Researcher: The target is a TonB-dependent receptor from Niastella koreensis, possibly just one domain, and the binder is a nanobody.

Target: MPAKWSFLTSLSKEFTPLFSGNMTLVYSPQVNLFIVYPSFKYNLLSNLDADLVWQSFFLELANRFQATTHQVFIRLKWNF

Starting nanobody: QVQLQESGGGLVQAGGSLRLSCAASGTDVSRHLTGWYRQAPGKEREFVATINSEGNTYYADSVKGRFTISRDNAKNTVYLQMNSLKPEDTAVYYCAVIKGYEEGPPGYDVYWGQGTQVTVSS

Predicted starting complex, target first:
Amino acid sequence: MPAKWSFLTSLSKEFTPLFSGNMTLVYSPQVNLFIVYPSFKYNLLSNLDADLVWQSFFLELANRFQATTHQVFIRLKWNF
Amino acid sequence: QVQLQESGGGLVQAGGSLRLSCAASGTDVSRHLTGWYRQAPGKEREFVATINSEGNTYYADSVKGRFTISRDNAKNTVYLQMNSLKPEDTAVYYCAVIKGYEEGPPGYDVYWGQGTQVTVSS
Repeated sequence: MPAKWSFLTSLSKEFTPLFSGNMTLVYSPQVNLFIVYPSFKYNLLSNLDADLVWQSFFLELANRFQATTHQVFIRLKWNF
Repeated sequence: QVQLQESGGGLVQAGGSLRLSCAASGTDVSRHLTGWYRQAPGKEREFVATINSEGNTYYADSVKGRFTISRDNAKNTVYLQMNSLKPEDTAVYYCAVIKGYEEGPPGYDVYWGQGTQVTVSS
């Protein structure tokens, strides 16, 4: 029976009522990856949120973690 | 629907070479972390090589200098050139694509091919 799992830990903090952050860590041994996933959310208007999301992928090698990919993007969610 | 099809495996004598191919559909391999893993009988699947979206390559120590991962973006295909093959390289080789979620909760999916057998005889 193949085991498919990831371990996920997440921490959140509300810095102000309009600004919050999250840090998610994911360890996936089946693909030898450790992923660092910080994000920040800011409420610009009552119906408009902005998010900044960062993903960093680290390859697990025998004696170190090697950074392989970094992605950063900004998202806007507009609700009418 | 992401599908991966490996090919190029077979039986080869020690010291020989093989080139594995992984043809992908339903995803663009140039935009994701893509790689090769292998599993020998009775062992856990292990990392072999990966190539990222920028074309940077990374290898397990046991294959470094002998194996080369590459990508042909026009054919949406990833390759593993295996040289100086040894009997301990005998395994089923799997192609994998790792896609991060762009929306929703943090996470990612891994898509696997069905595998191709590589057998290295002494």

Where is the site?

Modeller: Mostly on the target's strands, including Val26, Leu33, Ile35, Tyr37, Phe57 and Thr68, plus loop residues such as Val31. Numbering is sequential along each chain, not by antibody convention. These structures and binding effects are computed, not measured, and may be mistaken.

Researcher: How does Y101D+P106F stack up against the starting baseline?

Modeller: Roughly level in predicted binding, so the baseline stays. In CDR3, position 101 loses its backbone hydrogen bond to target Gln55, and Phe106 meets target Leu8. The binder's Pro105 takes over Pro106's packing on target Thr24 and Tyr37, perhaps compensating.

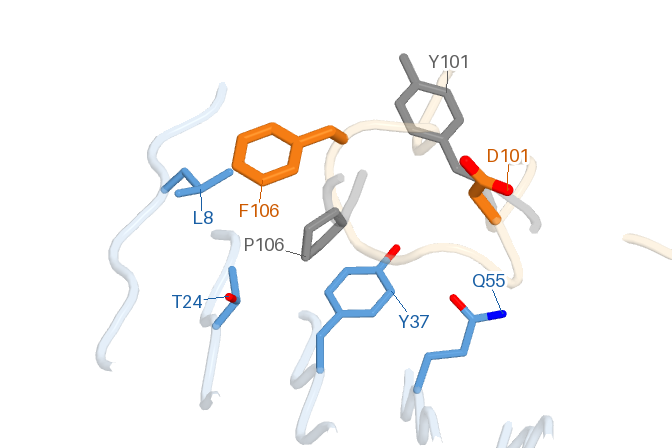
Y101D+P106F with target Leu8, Thr24, Tyr37 and Gln55; old side chains are gray, new ones orange, target residues blue. Dashes in these pictures mark polar contacts in a single prediction; some don't hold up in repeat predictions, and the text doesn't count them.

Researcher: Does Y58G+P106T+Y108R do anything to binding?

Modeller: Yes, it is predicted to weaken it, with no reliable placement. The binder's Tyr58, in CDR2, lies against target Gln66 and Thr68, and its Tyr108 covers target Val26 and Ile35. Losing both rings, along with Pro106, plausibly costs packing.

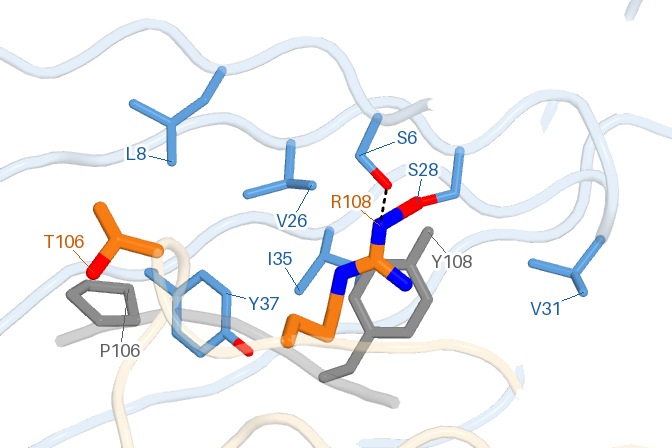
P106T+Y108R with target Val26, Ser28, Ile35 and Tyr37.

Researcher: Does N52K+P106F hold the target more tightly?

Modeller: Seemingly not; its modelled grip loosens and its position is uncertain. The baseline's Asn52, in CDR2, hydrogen-bonds to target Thr68's backbone. P106F also appears in the level mutant, so suspicion falls on lysine, without proof.

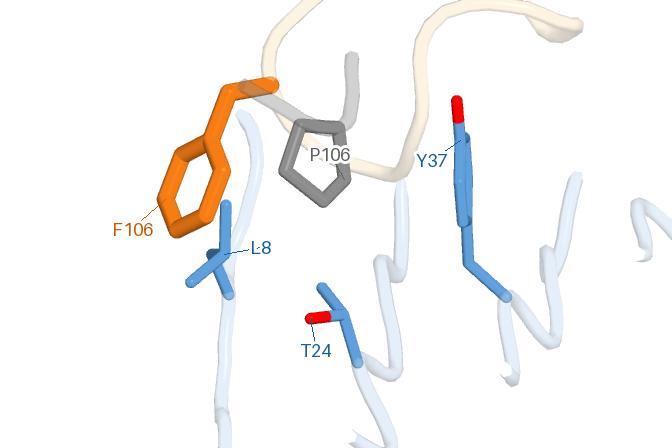
P106F, laid onto the earlier pose, with target Leu8, Thr24 and Tyr37.

Researcher: Does N52R+Y108F make a better binder?

Modeller: No, a worse one by prediction, with no dependable pose. Position 52 again gains a positive charge, while position 108 loses the hydroxyl that hydrogen-bonds to target Ser6 and Ser28. Either could matter.

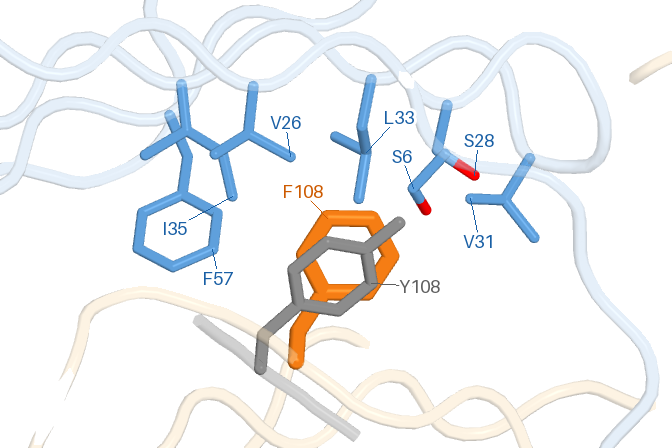
Y108F with target Ser6, Val26, Ser28 and Ile35.

Researcher: True or false: N52W+Y101A would outperform the baseline.

Modeller: True, it is expected to bind better, and becomes the baseline. Trp52 trades asparagine's hydrogen bond for packing on target Leu33, Phe57, Thr68 and Thr69, a largely nonpolar patch that should suit a broad ring. Ala101 only grazes the target. The pose also shifts, and neither replacement is tested alone.

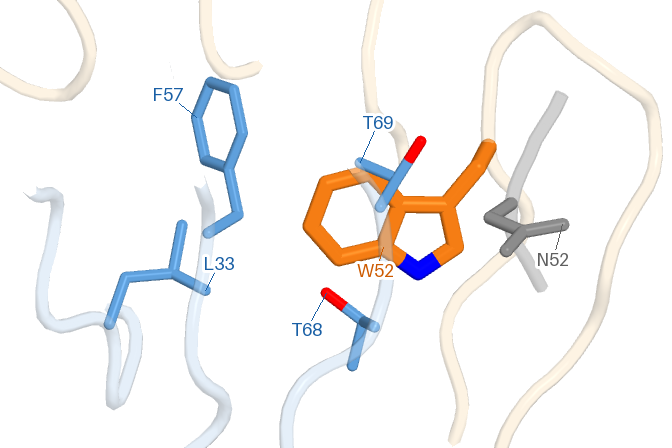
N52W with target Leu33, Phe57, Thr68 and Thr69.

Researcher: What is the net effect of A96D+G100N?

Modeller: A large predicted loss, with no trustworthy arrangement. In CDR3, Ala96 just brushes target Val31 and Gly100 has no steady partner, so contacts explain little. Larger polar side chains may disturb the loop.

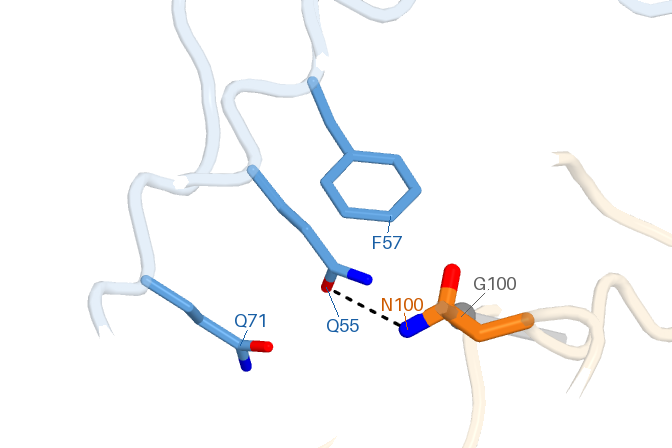
G100N with target Gln55, Phe57 and Gln71.

Researcher: How does Y58R compare with the baseline?

Modeller: Behind it in predicted binding, and it cannot be placed with confidence. The binder's Tyr58 rests on target Leu59 and Thr68 and hydrogen-bonds to the latter's backbone. A flexible, charged arginine probably cannot do both jobs.

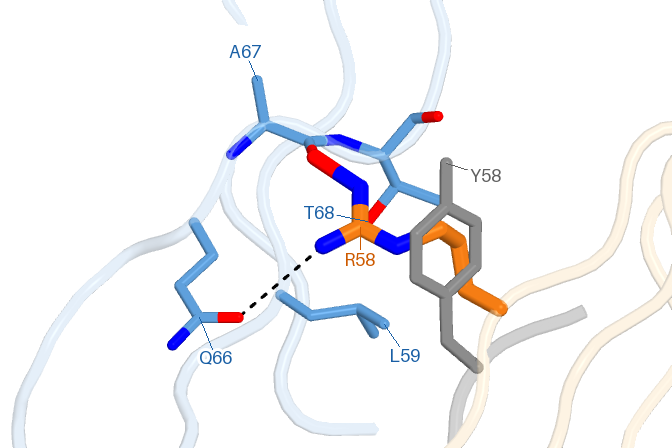
Y58R with target Leu59, Gln66, Ala67 and Thr68.

Researcher: Does I98L+G107D affect binding at all?

Modeller: Yes, the prediction is weaker binding. In CDR3, Ile98 packs on target Val31, whereas Leu98 only skims target Leu33. Gly107's backbone hydrogen bond to target Ser28 disappears, and Asp107 finds no lasting partner.

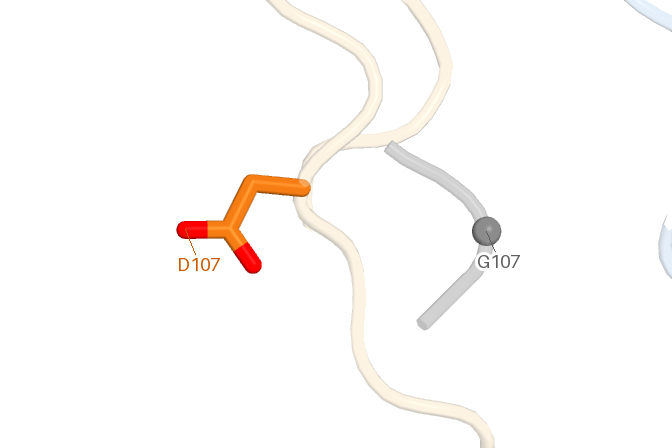
G107D, with the old binder laid onto the new pose and no target residue near enough to draw.

Researcher: Does S53L+V110D grip more tightly?

Modeller: Apparently not; the computed hold slackens. In CDR2, Leu53 swaps serine's hydrogen bond to target Gln71 for packing. In CDR3, Asp110 gives up valine's packing on target Gln30 and Val31 for a salt bridge with target Lys4. The pose moves, and the binder's Asp61 loses its salt bridge with target Arg64.

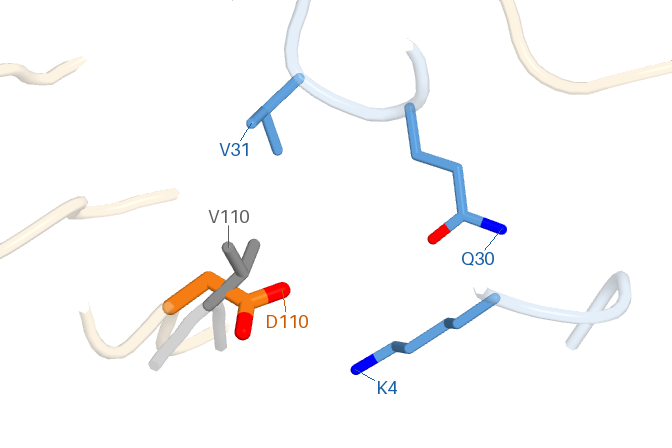
V110D with target Lys4, Gln30 and Val31.

Researcher: Does G107Y improve the binder?

Modeller: Yes, predicted binding improves, and it is carried forward. Tyr107 loses glycine's bond to target Ser28 and hardly reaches target Tyr37, so the benefit looks indirect. In the shifted pose, the binder's Ala101 backbone hydrogen-bonds to target Arg75, and its Glu102 to target Gln55.

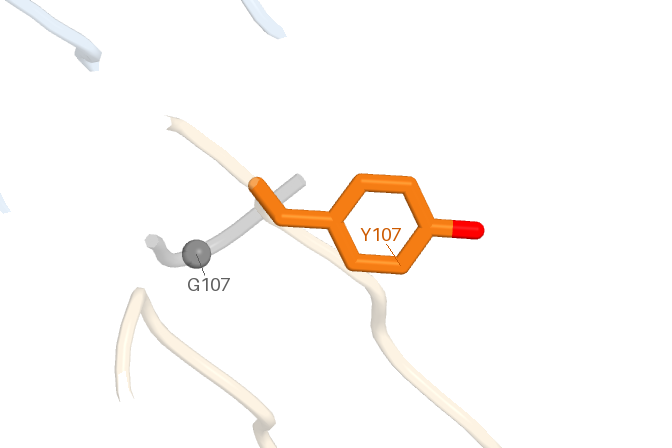
G107Y, with the old binder laid onto the new pose and no target residue within drawing range.

Researcher: True or false: S53Y+G104T+Y107T would beat the baseline.

Modeller: False, it is expected to bind less well. Tyr53 gains packing on target Phe57 and Gln71, Thr104 hydrogen-bonds to target Arg75, and Thr107 has no stable contact. But the binder shifts, and its Ala101 loses target Tyr37, Phe73 and Arg75, possibly outweighing those gains.

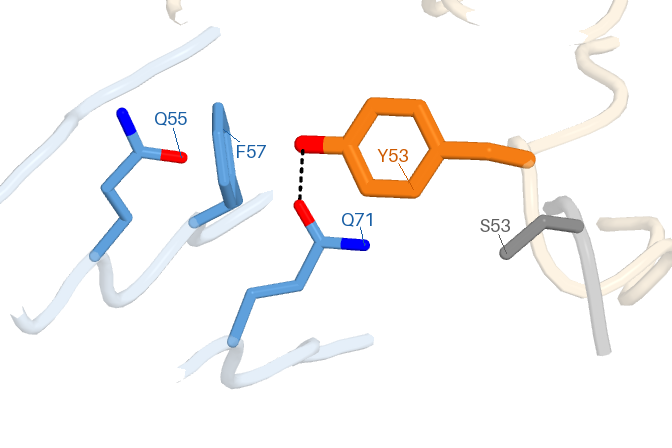
S53Y with target Gln55, Phe57 and Gln71.

Researcher: What is the net result of L33G+Y107G+Y108L?

Modeller: A predicted gain in binding, giving a new baseline. Gly33, in CDR1, gives up packing on target Leu33 and Phe57. The restored Gly107 bonds through its backbone to target Tyr37. Leu108 loses tyrosine's hydrogen bond to target Ser28 but keeps the nonpolar contact with target Val26 and Ile35. New hydrogen bonds also link binder Asn56 to target Thr68, and binder Gly104 to target Arg75. The credit cannot be divided.

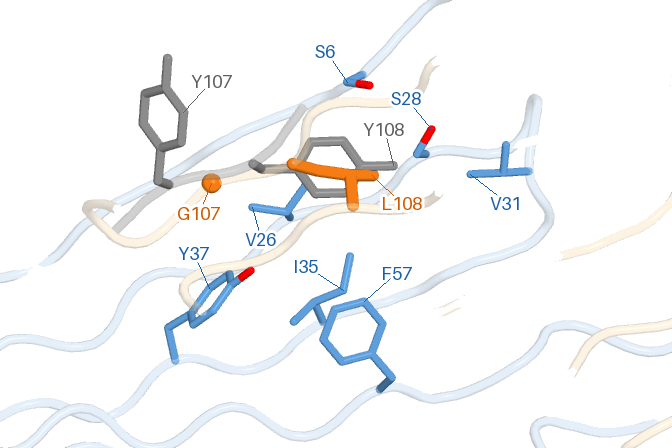
Y107G+Y108L with target Val26, Ser28, Ile35 and Tyr37.

Researcher: Where does Y58W+E102N+P106V stand against the baseline?

Modeller: Far behind in predicted binding. Trp58 keeps tyrosine's packing but loses the hydrogen bond to target Thr68's backbone. Asn102, shorter than glutamate, loses the hold on target Gln55 and Phe73. Val106 lacks proline's packing on target Thr24 and Tyr37. All three may contribute.

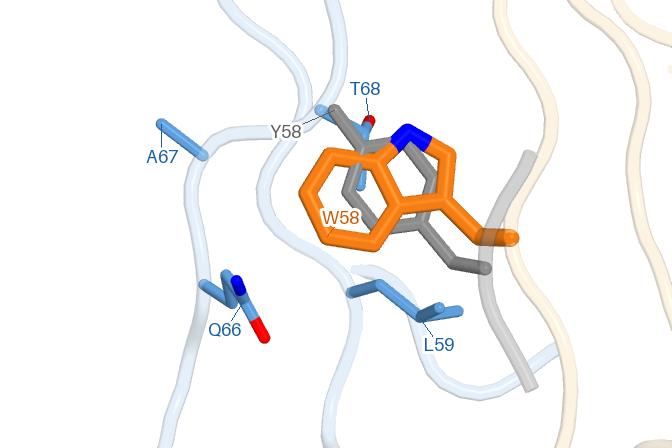
Y58W with target Leu59, Gln66, Ala67 and Thr68.

Researcher: Does I98V change binding?

Modeller: Yes, it is modelled as weaker. Val98 still meets target Leu33 and adds target Val31, so local contacts don't explain it. The binder's Ser53 and Tyr58 lose hydrogen bonds to target Gln71 and Thr68, suggesting the smaller side chain alters how the binder sits.

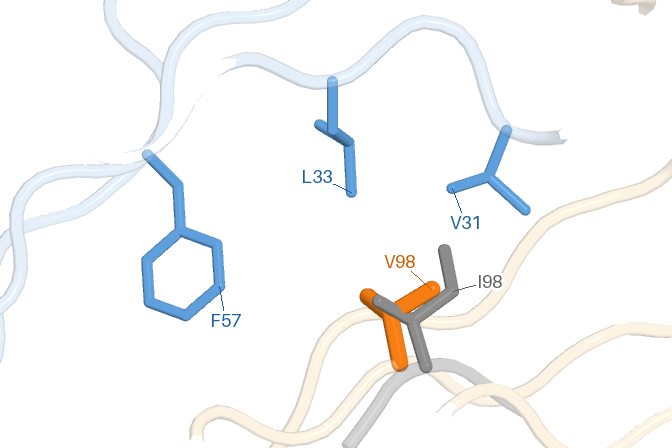
I98V with target Val31, Leu33 and Phe57.

Researcher: Does G100L hold on more firmly?

Modeller: Seemingly not; the predicted grip loosens greatly. Gly100 lies just within reach of target Tyr37, Gln55 and Phe57. Leu100 packs on that phenylalanine, but the binder's Ser53 and Asn56 lose hydrogen bonds, and its Ala101 leaves target Tyr37. As with the asparagine mutant, there may be too little room.

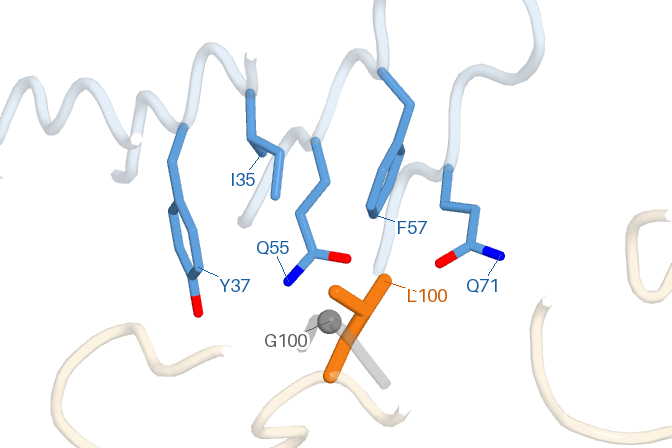
G100L with target Tyr37, Gln55 and Phe57.

Researcher: Does E54L+L108I give a better binder?

Modeller: No, a far worse one by prediction. Leu54, in CDR2, cannot make glutamate's hydrogen bond to target Thr69. Ile108, branching closer to the backbone, keeps target Ile35 but exchanges target Val26 for Ser28. Hydrogen bonds to target Gln55, Gln71 and Arg75 vanish too. Either replacement could be responsible.

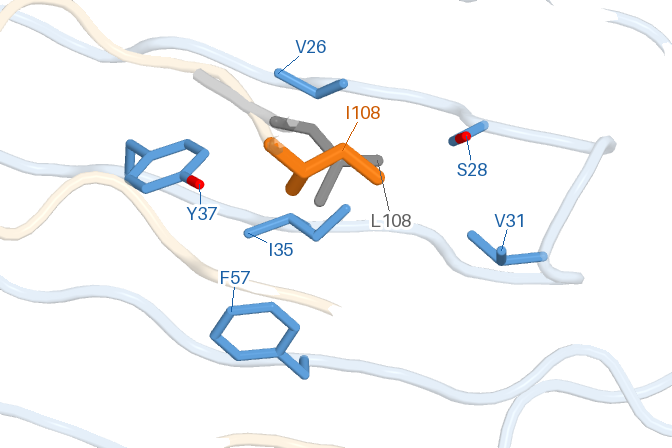
L108I with target Val26, Ser28 and Ile35.

Researcher: Which design comes out best overall?

Modeller: The one carrying L33G+N52W+Y101A+Y108L, with position 107 back at glycine. It is predicted to bind far better than the start, with moderate confidence in the interface.

Final nanobody: QVQLQESGGGLVQAGGSLRLSCAASGTDVSRHGTGWYRQAPGKEREFVATIWSEGNTYYADSVKGRFTISRDNAKNTVYLQMNSLKPEDTAVYYCAVIKGAEEGPPGLDVYWGQGTQVTVSS

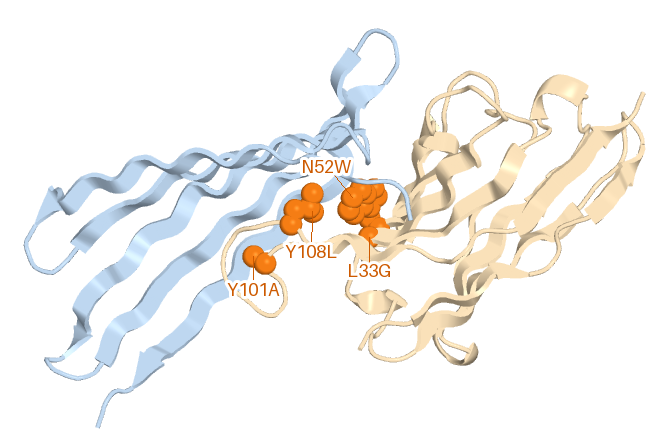
The final complex, with the target pale blue, the binder pale orange and side chains differing from the start as orange spheres.

Researcher: What does this target want from a binder?

Modeller: The predictions favor nonpolar packing alongside well-placed hydrogen bonds. In CDR2, that means Trp52 over target Leu33 and Phe57, Tyr58 against target Thr68, and polar Ser53 and Glu54 reaching target Gln71 and Thr69. In CDR3, they favor Ile98, Gly100, a small Ala101, Glu102 for target Gln55, Pro106 for target Thr24 and Tyr37, and Leu108 for target Val26 and Ile35. The binder's Val110 and framework Tyr37 and Trp112 cover target Val31, while its Phe47 covers target Leu59 and Leu61.

The clearest things to avoid, each tested alone, are arginine at binder position 58, valine at 98 and leucine at 100. Positive charge at 52 also looks unfavorable, though it appears only in combinations. A new contact seems to be worth little if it displaces those already there.